Improving a Nanobody Against a BrnT Family Toxin, One Substitution at a Time

The target was a BrnT family toxin from Hyphomicrobium.

Target sequence: MGPAKAATNVVRHGVTFERAKDVFVDQKAIEALDESSSDEERWRILGRSSAGILMVVYTERRGRIRIISARMADKRERKTYLEQE

Starting nanobody sequence: QVQLVETGGGLVQTGGSLRLSCKASGRTSDIRVVGWFRQAPGKERDFVAKIRVVGSITTYADSVKGRFTISRDNASNMVYLLMNNLKPEDTAVYYCAALVLKRGRWIPLNEYDYWGQGTQVTVSS

The predicted pose of the binder on its target:
């Protein structure tokens, strides 16, 4: 049995997991594989929320989204999101 | 390399129901979004519904909300479109499409990489 990795709720820039869920219904969201993890597949998603453009790291557990961390998009990430418009 | 095959189209009366199936094969583990689109003669291809693989999050065009249901069976690589209360304006060729995750870059979740051949749905008065 491998070690369990506890999900961490990172509220660093006023972002809660409740607000972070908004990105999953953003029709213009963009996504990438999070290559920083070696133990399980994680994804990064850039999407709009009521707090602005967020970067959310998540995984799947039992068919459900499990948010690992969420924060405001940085300058480069925001530019990437906006340039697809 | 993903192949998509639609089945389940046919002729149905107004008010009737039909279930379309989309079977995915090939590198199906890379699929992130599956969508249904439709195209009536002389018209552009229109979005109908999509399902995001992770979380099974569904999105519908306004014209089909409350009448159509998209669902996915992960074990069989099947995506379904249950169409209830069909109307003549639902007549079209229906296509399934898949978006696959590409490593090393950001990808838009509304741009589809693979398309099926289409299946005809005809709703008679």
């Amino acid at each position: 049995m491998g070690p369990a990795k506890a999900a961490t709720n990172v509220v660093r820039h006023g972002v809660t997991f409740e607000r972070a869920k908004d990105v999953f219904v953003d029709q213009k969201a963009i996504e990438a594989l999070d290559e920083s993890s070696s133990d399980e597949e994680r994804w990064r998603i850039l999407g709009r929320s009521s707090a602005g453009i967020l970067m959310v790291v998540y995984t799947e557990r039992r068919g459900r989204i499990r948010i690992i961390s969420a924060r405001m998009a940085d300058k480069r990430e925001r530019k990437t999101y906006l340039e697809q418009e | 390399q993903v192949q998509l095959v639609e089945t389940g189209g046919g002729l149905v009366q107004t008010g009737g129901s039909l279930r379309l199936s989309c079977k995915a094969s090939g590198r199906t583990s890379d699929i992130r979004v599956v969508g249904w689109f439709r195209q009536a003669p002389g018209k552009e291809r229109d979005f109908v519904a999509k399902i995001r693989v992770v979380g099974s999050i569904t999105t519908y065009a306004d014209s089909v909300k409350g009448r159509f249901t998209i669902s996915r069976d992960n074990a069989s690589n099947m995506v379904y479109l249950l169409m209830n209360n069909l109307k003549p304006e639902d007549t079209a060729v229906y296509y399934c499409a898949a978006l696959v995750l590409k490593r090393g870059r950001w990808i838009p979740l509304n741009e589809y990489d693979y398309w099926g051949q289409g299946t005809q749905v005809t709703v008679s008065s």

Every structure and every binding outcome described here was computed, not measured, so even the plausible ones remain predictions.

The starting design was the first incumbent, the version each new mutant had to beat. The first mutant carried glycine 104 to leucine, in CDR3, with binder residues counted straight along the chain. Gly104 sat near the target's Glu35 but made little contact with it. The interaction between the target and this mutant was predicted to suffer badly, so the starting design stayed the incumbent. The model could not settle on a reliable placement for Leu104, so there were no new contacts to read. A likely reason is bulk: glycine has no side chain, and leucine adds a sizeable one.

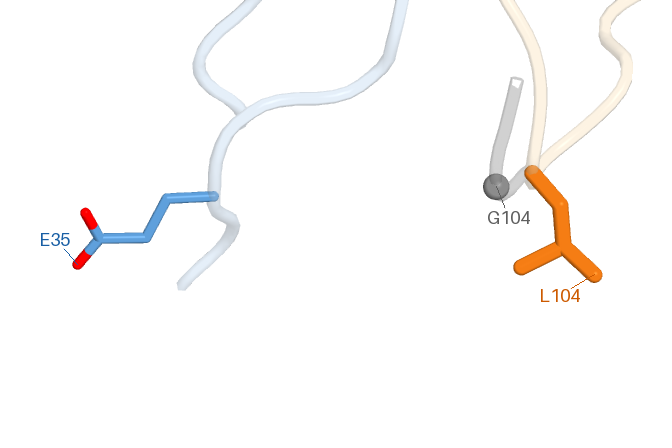
Close-up of glycine 104 to leucine, with the old side chain in gray, the new one in orange and the target's Glu35 in blue. Throughout, dashed lines are the polar contacts of just the one model drawn; the description keeps to bonds found in a majority of the models.

The second mutant changed isoleucine 57 to valine, in CDR2. Ile57 packed against two nonpolar target residues, Phe24 and Ile65. The substitution was evaluated for its effect on binding to the target, and the predicted call was unfavorable, a plain loss. The incumbent was kept. Val57 still touched both Phe24 and Ile65. Elsewhere, the binder's Lys50 lost its hydrogen bond to the target's Gln27, while the binder's Phe47 came to rest on that same glutamine. Valine is one carbon smaller than isoleucine, so it probably filled the nonpolar spot less completely.

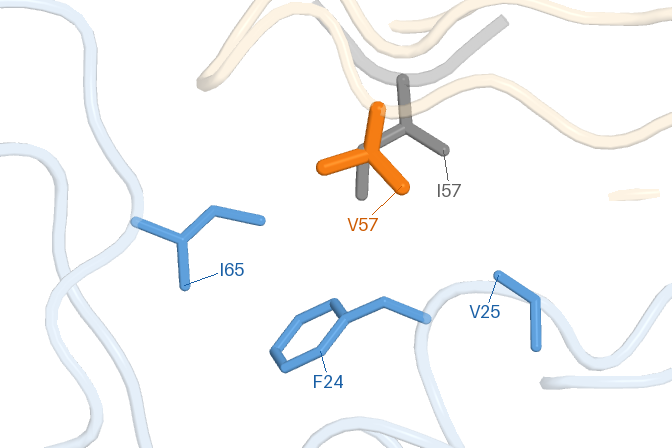
Close-up of isoleucine 57 to valine, with the target's Phe24, Val25 and Ile65.

The third mutant combined two substitutions: glycine 55 to lysine in CDR2 and glycine 104 to tyrosine in CDR3. Gly55 lay close to the target's Gly63 and Ile65, and Gly104 close to its Glu35, neither with much contact. There was reason to expect, from the prediction, that the pair would make binding to the target much weaker. The incumbent did not change. Neither new side chain could be placed with confidence. Both substitutions put a large side chain where there had been none, which may have disturbed the fit, but the pair was tested together and the blame cannot be divided.

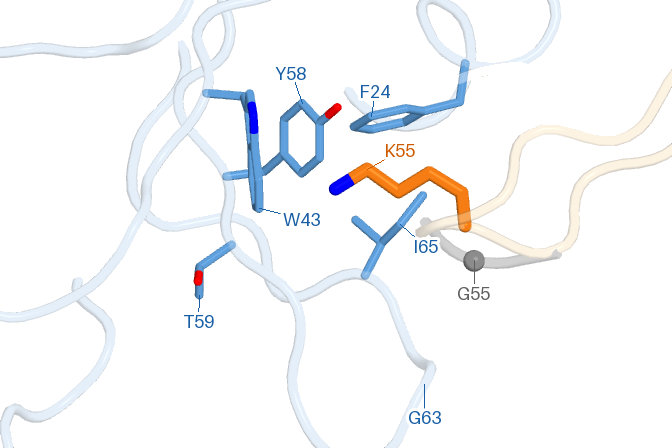
Close-up of glycine 55 to lysine, laid onto the earlier design's pose, with the target's Phe24, Trp43, Tyr58, Thr59, Gly63 and Ile65.

The fourth mutant changed proline 108 to methionine, in CDR3. Pro108 packed on the target's Ile30. Following this substitution, the binder was predicted to bind the target about as tightly as the incumbent, which therefore stayed in place. Met108 kept the contact with Ile30 and reached the target's Gln84 as well, while the binder's Trp106 lost its contact with the target's Ile45. The longer nonpolar side chain probably gained about as much on one side as the loop gave up on the other.

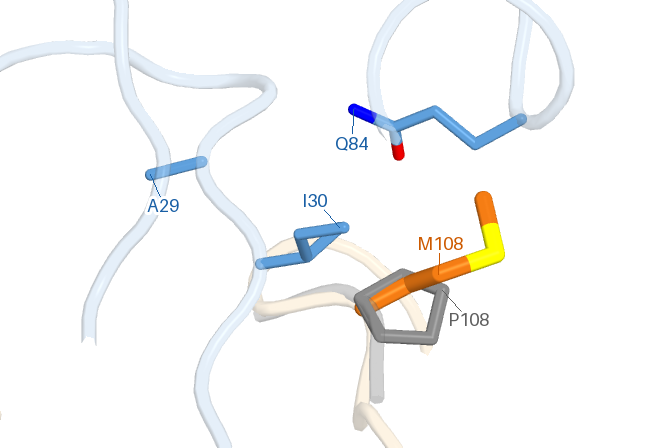
Close-up of proline 108 to methionine, with the target's Ala29, Ile30 and Gln84.

The fifth mutant changed the same residue, this time proline 108 to glutamate. The starting point was again Pro108 resting on the target's Ile30. The interaction between the target and this mutant was predicted to suffer, by a plain margin, and the incumbent was retained. The contacts matched those of the methionine mutant: Glu108 touched Ile30 and Gln84, and Trp106 again lost Ile45. What differed was charge. Gln84 sits between two glutamates in the target's sequence, Glu83 and Glu85, so a negative side chain was probably unwelcome there.

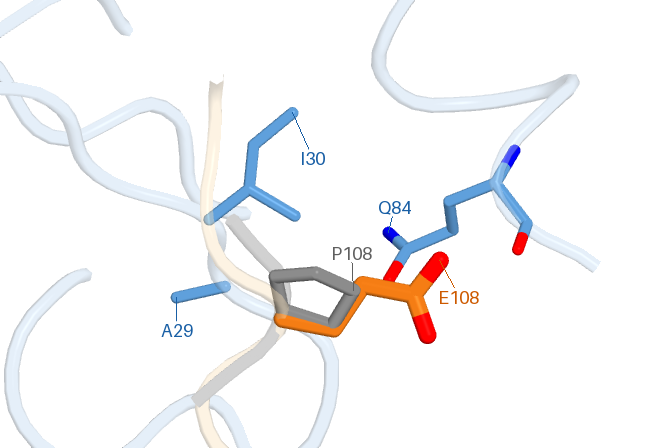
Close-up of proline 108 to glutamate, with the target's Ala29, Ile30 and Gln84.

The sixth mutant changed tryptophan 106 to phenylalanine, in CDR3. Trp106 had the broadest contact of any binder side chain, lying across the target's Ile30, Glu31, Ala32, Arg44, Ile45, Leu46 and Thr80. The substitution was evaluated for its effect on binding to the target, and the predicted call was strongly unfavorable. The incumbent remained. No trustworthy position emerged for Phe106, so its contacts could not be compared. Phenylalanine is aromatic too, but smaller, and it probably could not cover the same surface.

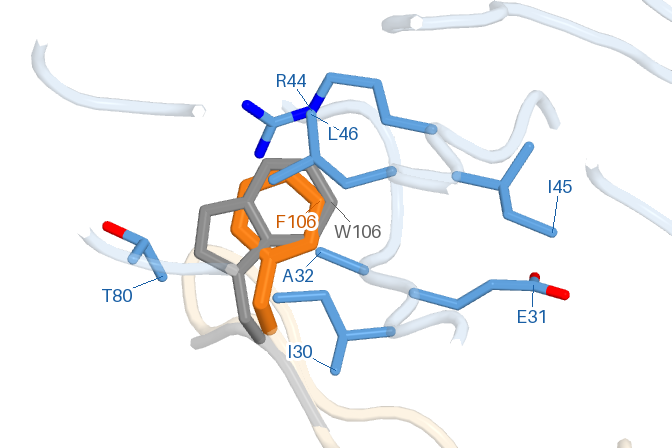
Close-up of tryptophan 106 to phenylalanine, with the target's Ile30, Glu31, Ala32, Arg44, Ile45, Leu46 and Thr80.

The seventh mutant changed tryptophan 106 to tyrosine, replacing the same wide set of contacts. There was reason to expect, from the prediction, that this would make binding to the target weaker, a plain loss. The incumbent was unchanged. Tyr106 still packed on Ile30, Glu31, Ala32, Arg44 and Leu46, but its contacts with Ile45 and Thr80 were gone, and the binder's Lys50 lost its hydrogen bond to the target's Gln27. As with phenylalanine, the smaller ring is the likely reason.

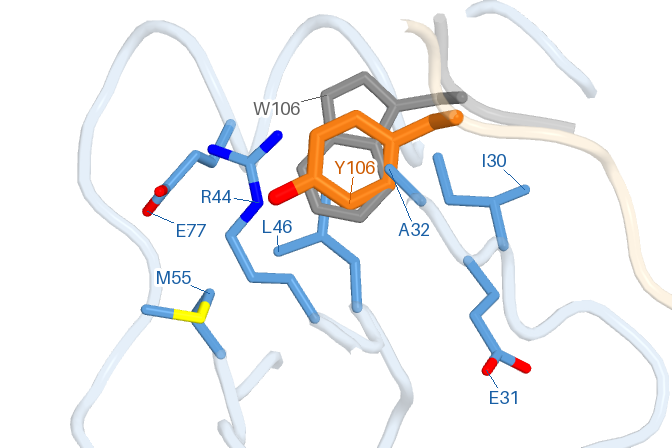
Close-up of tryptophan 106 to tyrosine, with the target's Ile30, Glu31, Ala32, Arg44, Leu46, Met55 and Glu77.

The eighth mutant changed leucine 109 to arginine, in CDR3. Leu109 packed on the target's Ala29 and Glu31, and its backbone shared a hydrogen bond with the backbone of Ala29. Following this substitution, the binder was predicted to bind the target far less tightly, and the incumbent stood. The model gave no dependable pose for Arg109. The leucine had been in a snug, partly nonpolar spot, and a long charged side chain was probably a poor replacement.

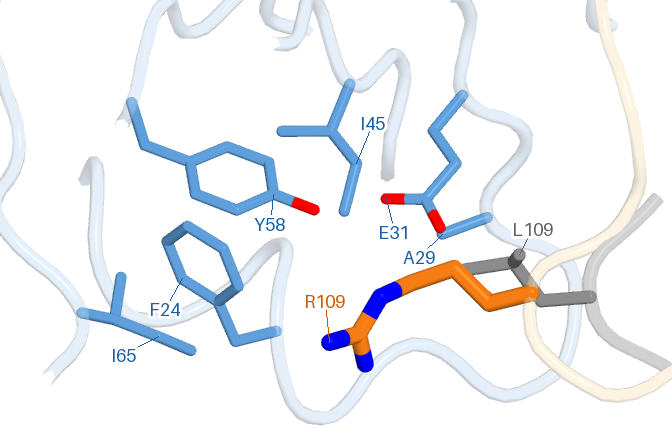
Close-up of leucine 109 to arginine, with the target's Phe24, Ala29, Glu31, Ile45, Tyr58 and Ile65.

The ninth mutant returned to position 108, with proline 108 to arginine. Pro108 still had only the target's Ile30 to lean on. The interaction between the target and this mutant was predicted to benefit, by a clear margin, and the mutant became the new incumbent. Arg108 packed on Ile30 and Gln84, and its side chain formed a hydrogen bond with the backbone of Gln84. Trp106 lost Ile45, just as in the methionine and glutamate mutants. Positive charge probably suited this glutamate-flanked stretch of the target, where negative charge had not.

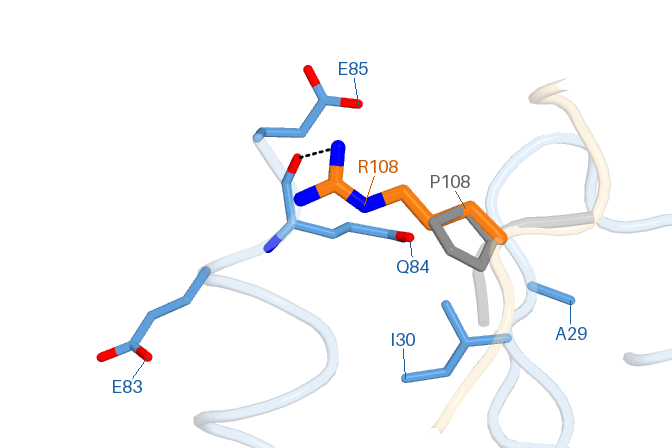
Close-up of proline 108 to arginine, with the target's Ala29, Ile30, Glu83, Gln84 and Glu85.

The tenth mutant, built on the arginine 108 design, changed arginine 105 to lysine, in CDR3. Arg105 came near the target's Glu31 and Ala32 but made only marginal contact. The substitution was evaluated for its effect on binding to the target, and the predicted call was neutral. The incumbent held its place. Lys105 sat just as loosely beside the same two residues. Both side chains are positively charged, so the exchange probably changed little that the target could sense.

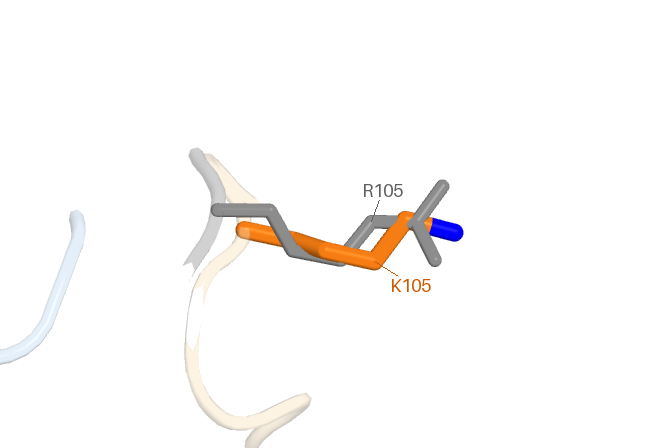
Close-up of arginine 105 to lysine, with no target residue close enough to be drawn.

The eleventh mutant changed arginine 52 to methionine, in CDR2. Arg52 formed a salt bridge with the target's Glu31 and a hydrogen bond with its Tyr58. There was reason to expect, from the prediction, that this substitution would make binding to the target neither stronger nor weaker. The incumbent was not replaced. Met52 gave up both polar contacts and packed on the target's Phe24 instead. The new nonpolar contact probably made up for the lost polar ones.

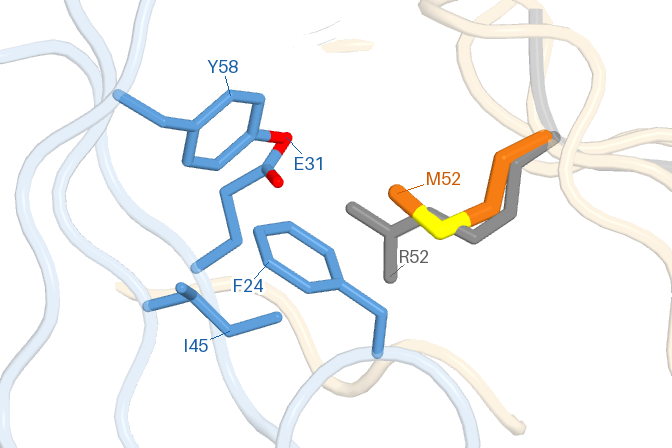
Close-up of arginine 52 to methionine, with the target's Phe24, Glu31, Ile45 and Tyr58.

The twelfth mutant changed leucine 109 to lysine. Leu109 was still packed on the target's Ala29 and Glu31, with its backbone bonded to that of Ala29. Following this substitution, the binder was predicted to bind the target much less tightly, and the incumbent was kept. Lys109 could not be placed reliably. This matched the arginine result: a positive charge probably fitted poorly where a nonpolar side chain had been, even with Glu31 nearby.

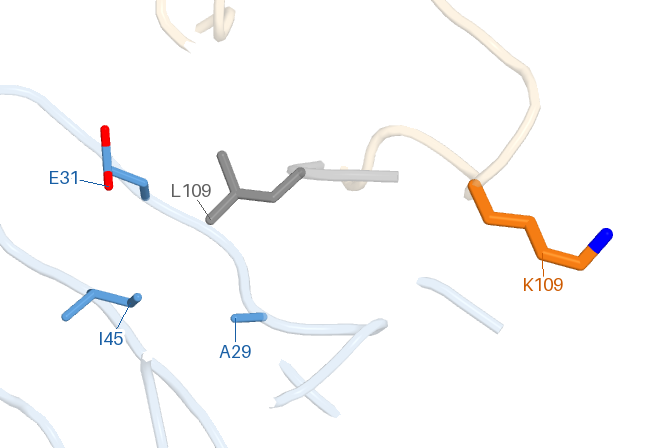
Close-up of leucine 109 to lysine, laid onto the earlier design's pose, with the target's Ala29, Glu31 and Ile45.

The thirteenth mutant carried two substitutions: valine 54 to alanine in CDR2 and leucine 101 to phenylalanine in CDR3. Val54 packed on the target's Tyr58, Glu60 and Ile65, and Leu101 on its Trp43. The interaction between the target and this double mutant was predicted to benefit, plainly, and it became the new incumbent. Ala54 kept Tyr58 and Ile65 but let go of Glu60, to which the backbone of the binder's Gly55 now formed a hydrogen bond. Phe101 packed on both Leu33 and Trp43. The larger aromatic side chain may have helped, but nothing here separates its share from that of alanine.

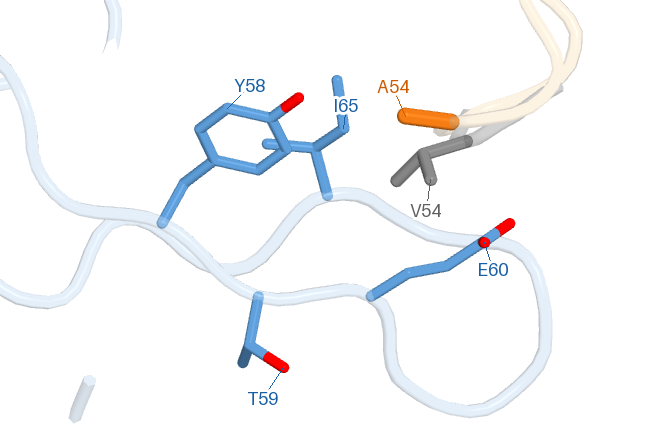
Close-up of valine 54 to alanine, with the target's Tyr58, Thr59, Glu60 and Ile65.

The fourteenth mutant, built on that double mutant, changed leucine 99 to valine, in CDR3. Leu99 had no lasting contact with the target. The substitution was evaluated for its effect on binding to the target, and the predicted call was favorable, a plain gain. The mutant became the incumbent. Val99 had no lasting contact either, so the interface does not explain the improvement.

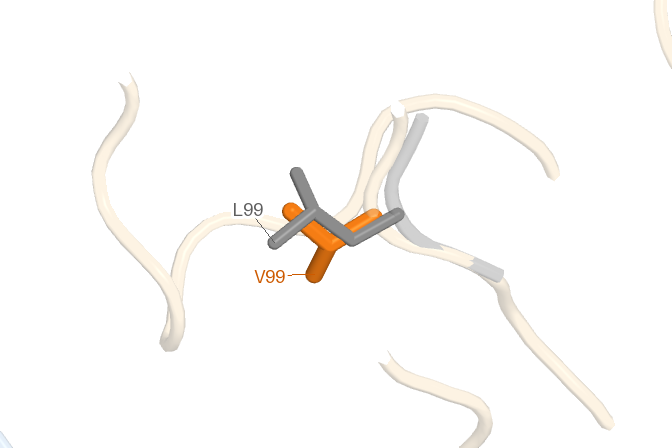
Close-up of leucine 99 to valine, with no target residue close enough to be drawn.

The fifteenth mutant tried arginine 52 to methionine again, now in the newer incumbent. There, the side chain of Arg52 formed a hydrogen bond with the backbone of the target's Phe24. There was reason to expect, from the prediction, that binding to the target would be neither stronger nor weaker, so the incumbent stayed. Met52 packed on Phe24, as it had before. Once more, a nonpolar contact probably offset a polar one.

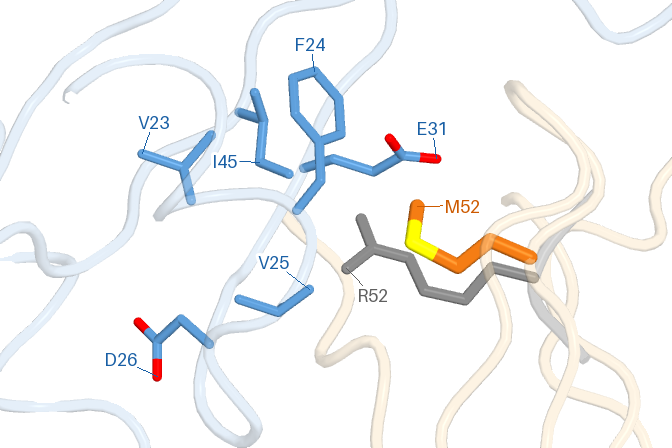
Close-up of arginine 52 to methionine in the newer design, with the target's Val23, Phe24, Val25, Asp26, Glu31 and Ile45.

The sixteenth mutant changed valine 53 to leucine, in CDR2. Val53 only grazed the target's Glu60. Following this substitution, the binder was predicted to bind the target about as tightly as the incumbent, which was retained. Leu53 grazed Glu60 in the same way. Elsewhere, the side chain of Arg108 formed a hydrogen bond with the backbone of Gln84, with no predicted gain overall. One nonpolar side chain had replaced another at the edge of the interface, which probably mattered little.

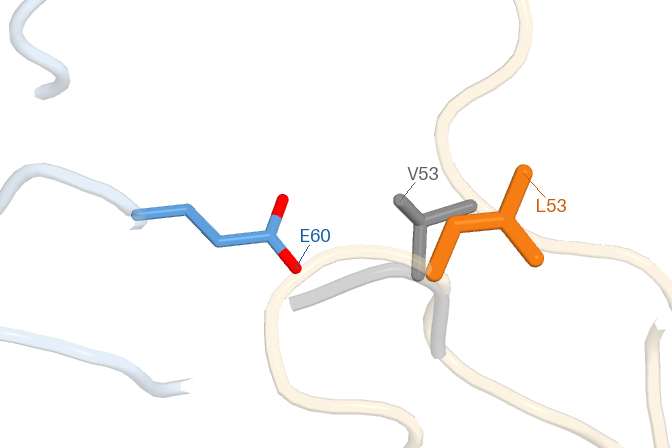
Close-up of valine 53 to leucine, with the target's Glu60.

The seventeenth mutant changed leucine 109 to glutamate. Leu109 held its usual contacts with the target's Ala29 and Glu31. The interaction between the target and this mutant was predicted to suffer, by a plain margin, and the incumbent was not displaced. Glu109 kept the backbone hydrogen bond and the packing on Ala29, but lost its packing on Glu31 and brought a like charge close to it. Since arginine and lysine had also failed here, the common problem was probably any charge in leucine's place.

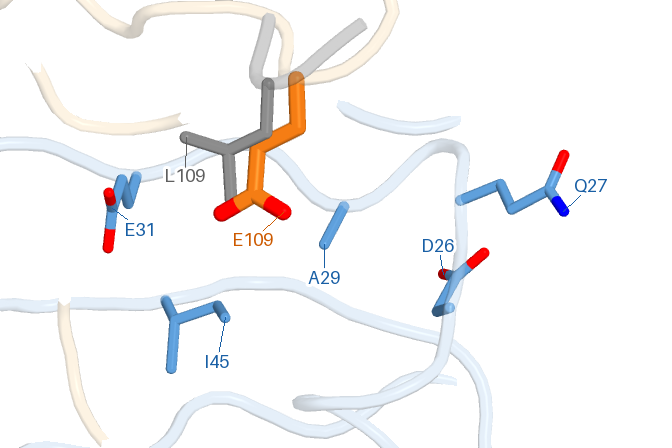
Close-up of leucine 109 to glutamate, with the target's Asp26, Gln27, Ala29, Glu31 and Ile45.

That left the leucine 99 to valine mutant as the best design overall. It also carried arginine 108, alanine 54 and phenylalanine 101, and was predicted to bind far better than the starting design.

Final nanobody sequence: QVQLVETGGGLVQTGGSLRLSCKASGRTSDIRVVGWFRQAPGKERDFVAKIRVAGSITTYADSVKGRFTISRDNASNMVYLLMNNLKPEDTAVYYCAAVVFKRGRWIRLNEYDYWGQGTQVTVSS

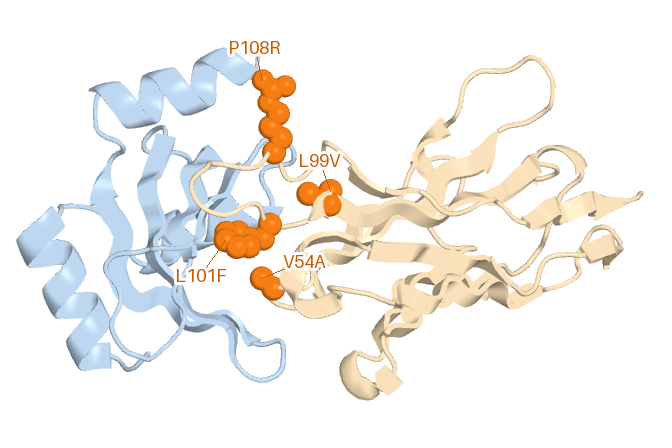
The whole final complex, with the target in pale blue, the binder in pale orange and the side chains that differ from the start as orange spheres.

Taken together, the predictions favored a binder with a broad nonpolar core and positive charge placed around it. Position 106 called for tryptophan, which spanned the target from Ile30 to Thr80; both smaller aromatics lost ground. Position 109 called for leucine against Ala29 and Glu31, and charge of either sign was best avoided. Position 57 favored isoleucine over valine beside Phe24.

At position 108, next to Gln84 and its neighboring glutamates, arginine was favored, methionine was tolerated and glutamate was a poor choice. In the final model, Arg32 and Arg103 also formed salt bridges with target glutamates, though neither was varied.

Other lessons were looser. Phenylalanine 101 with alanine 54 was favored as a pair, with no way to credit either alone. Glycine 104 was best left alone: leucine failed there by itself, and tyrosine failed alongside lysine 55, which leaves position 55 unresolved. Positions 52, 53 and 105 tolerated the substitutions tried. Valine 99 was favored for reasons the contacts did not reveal.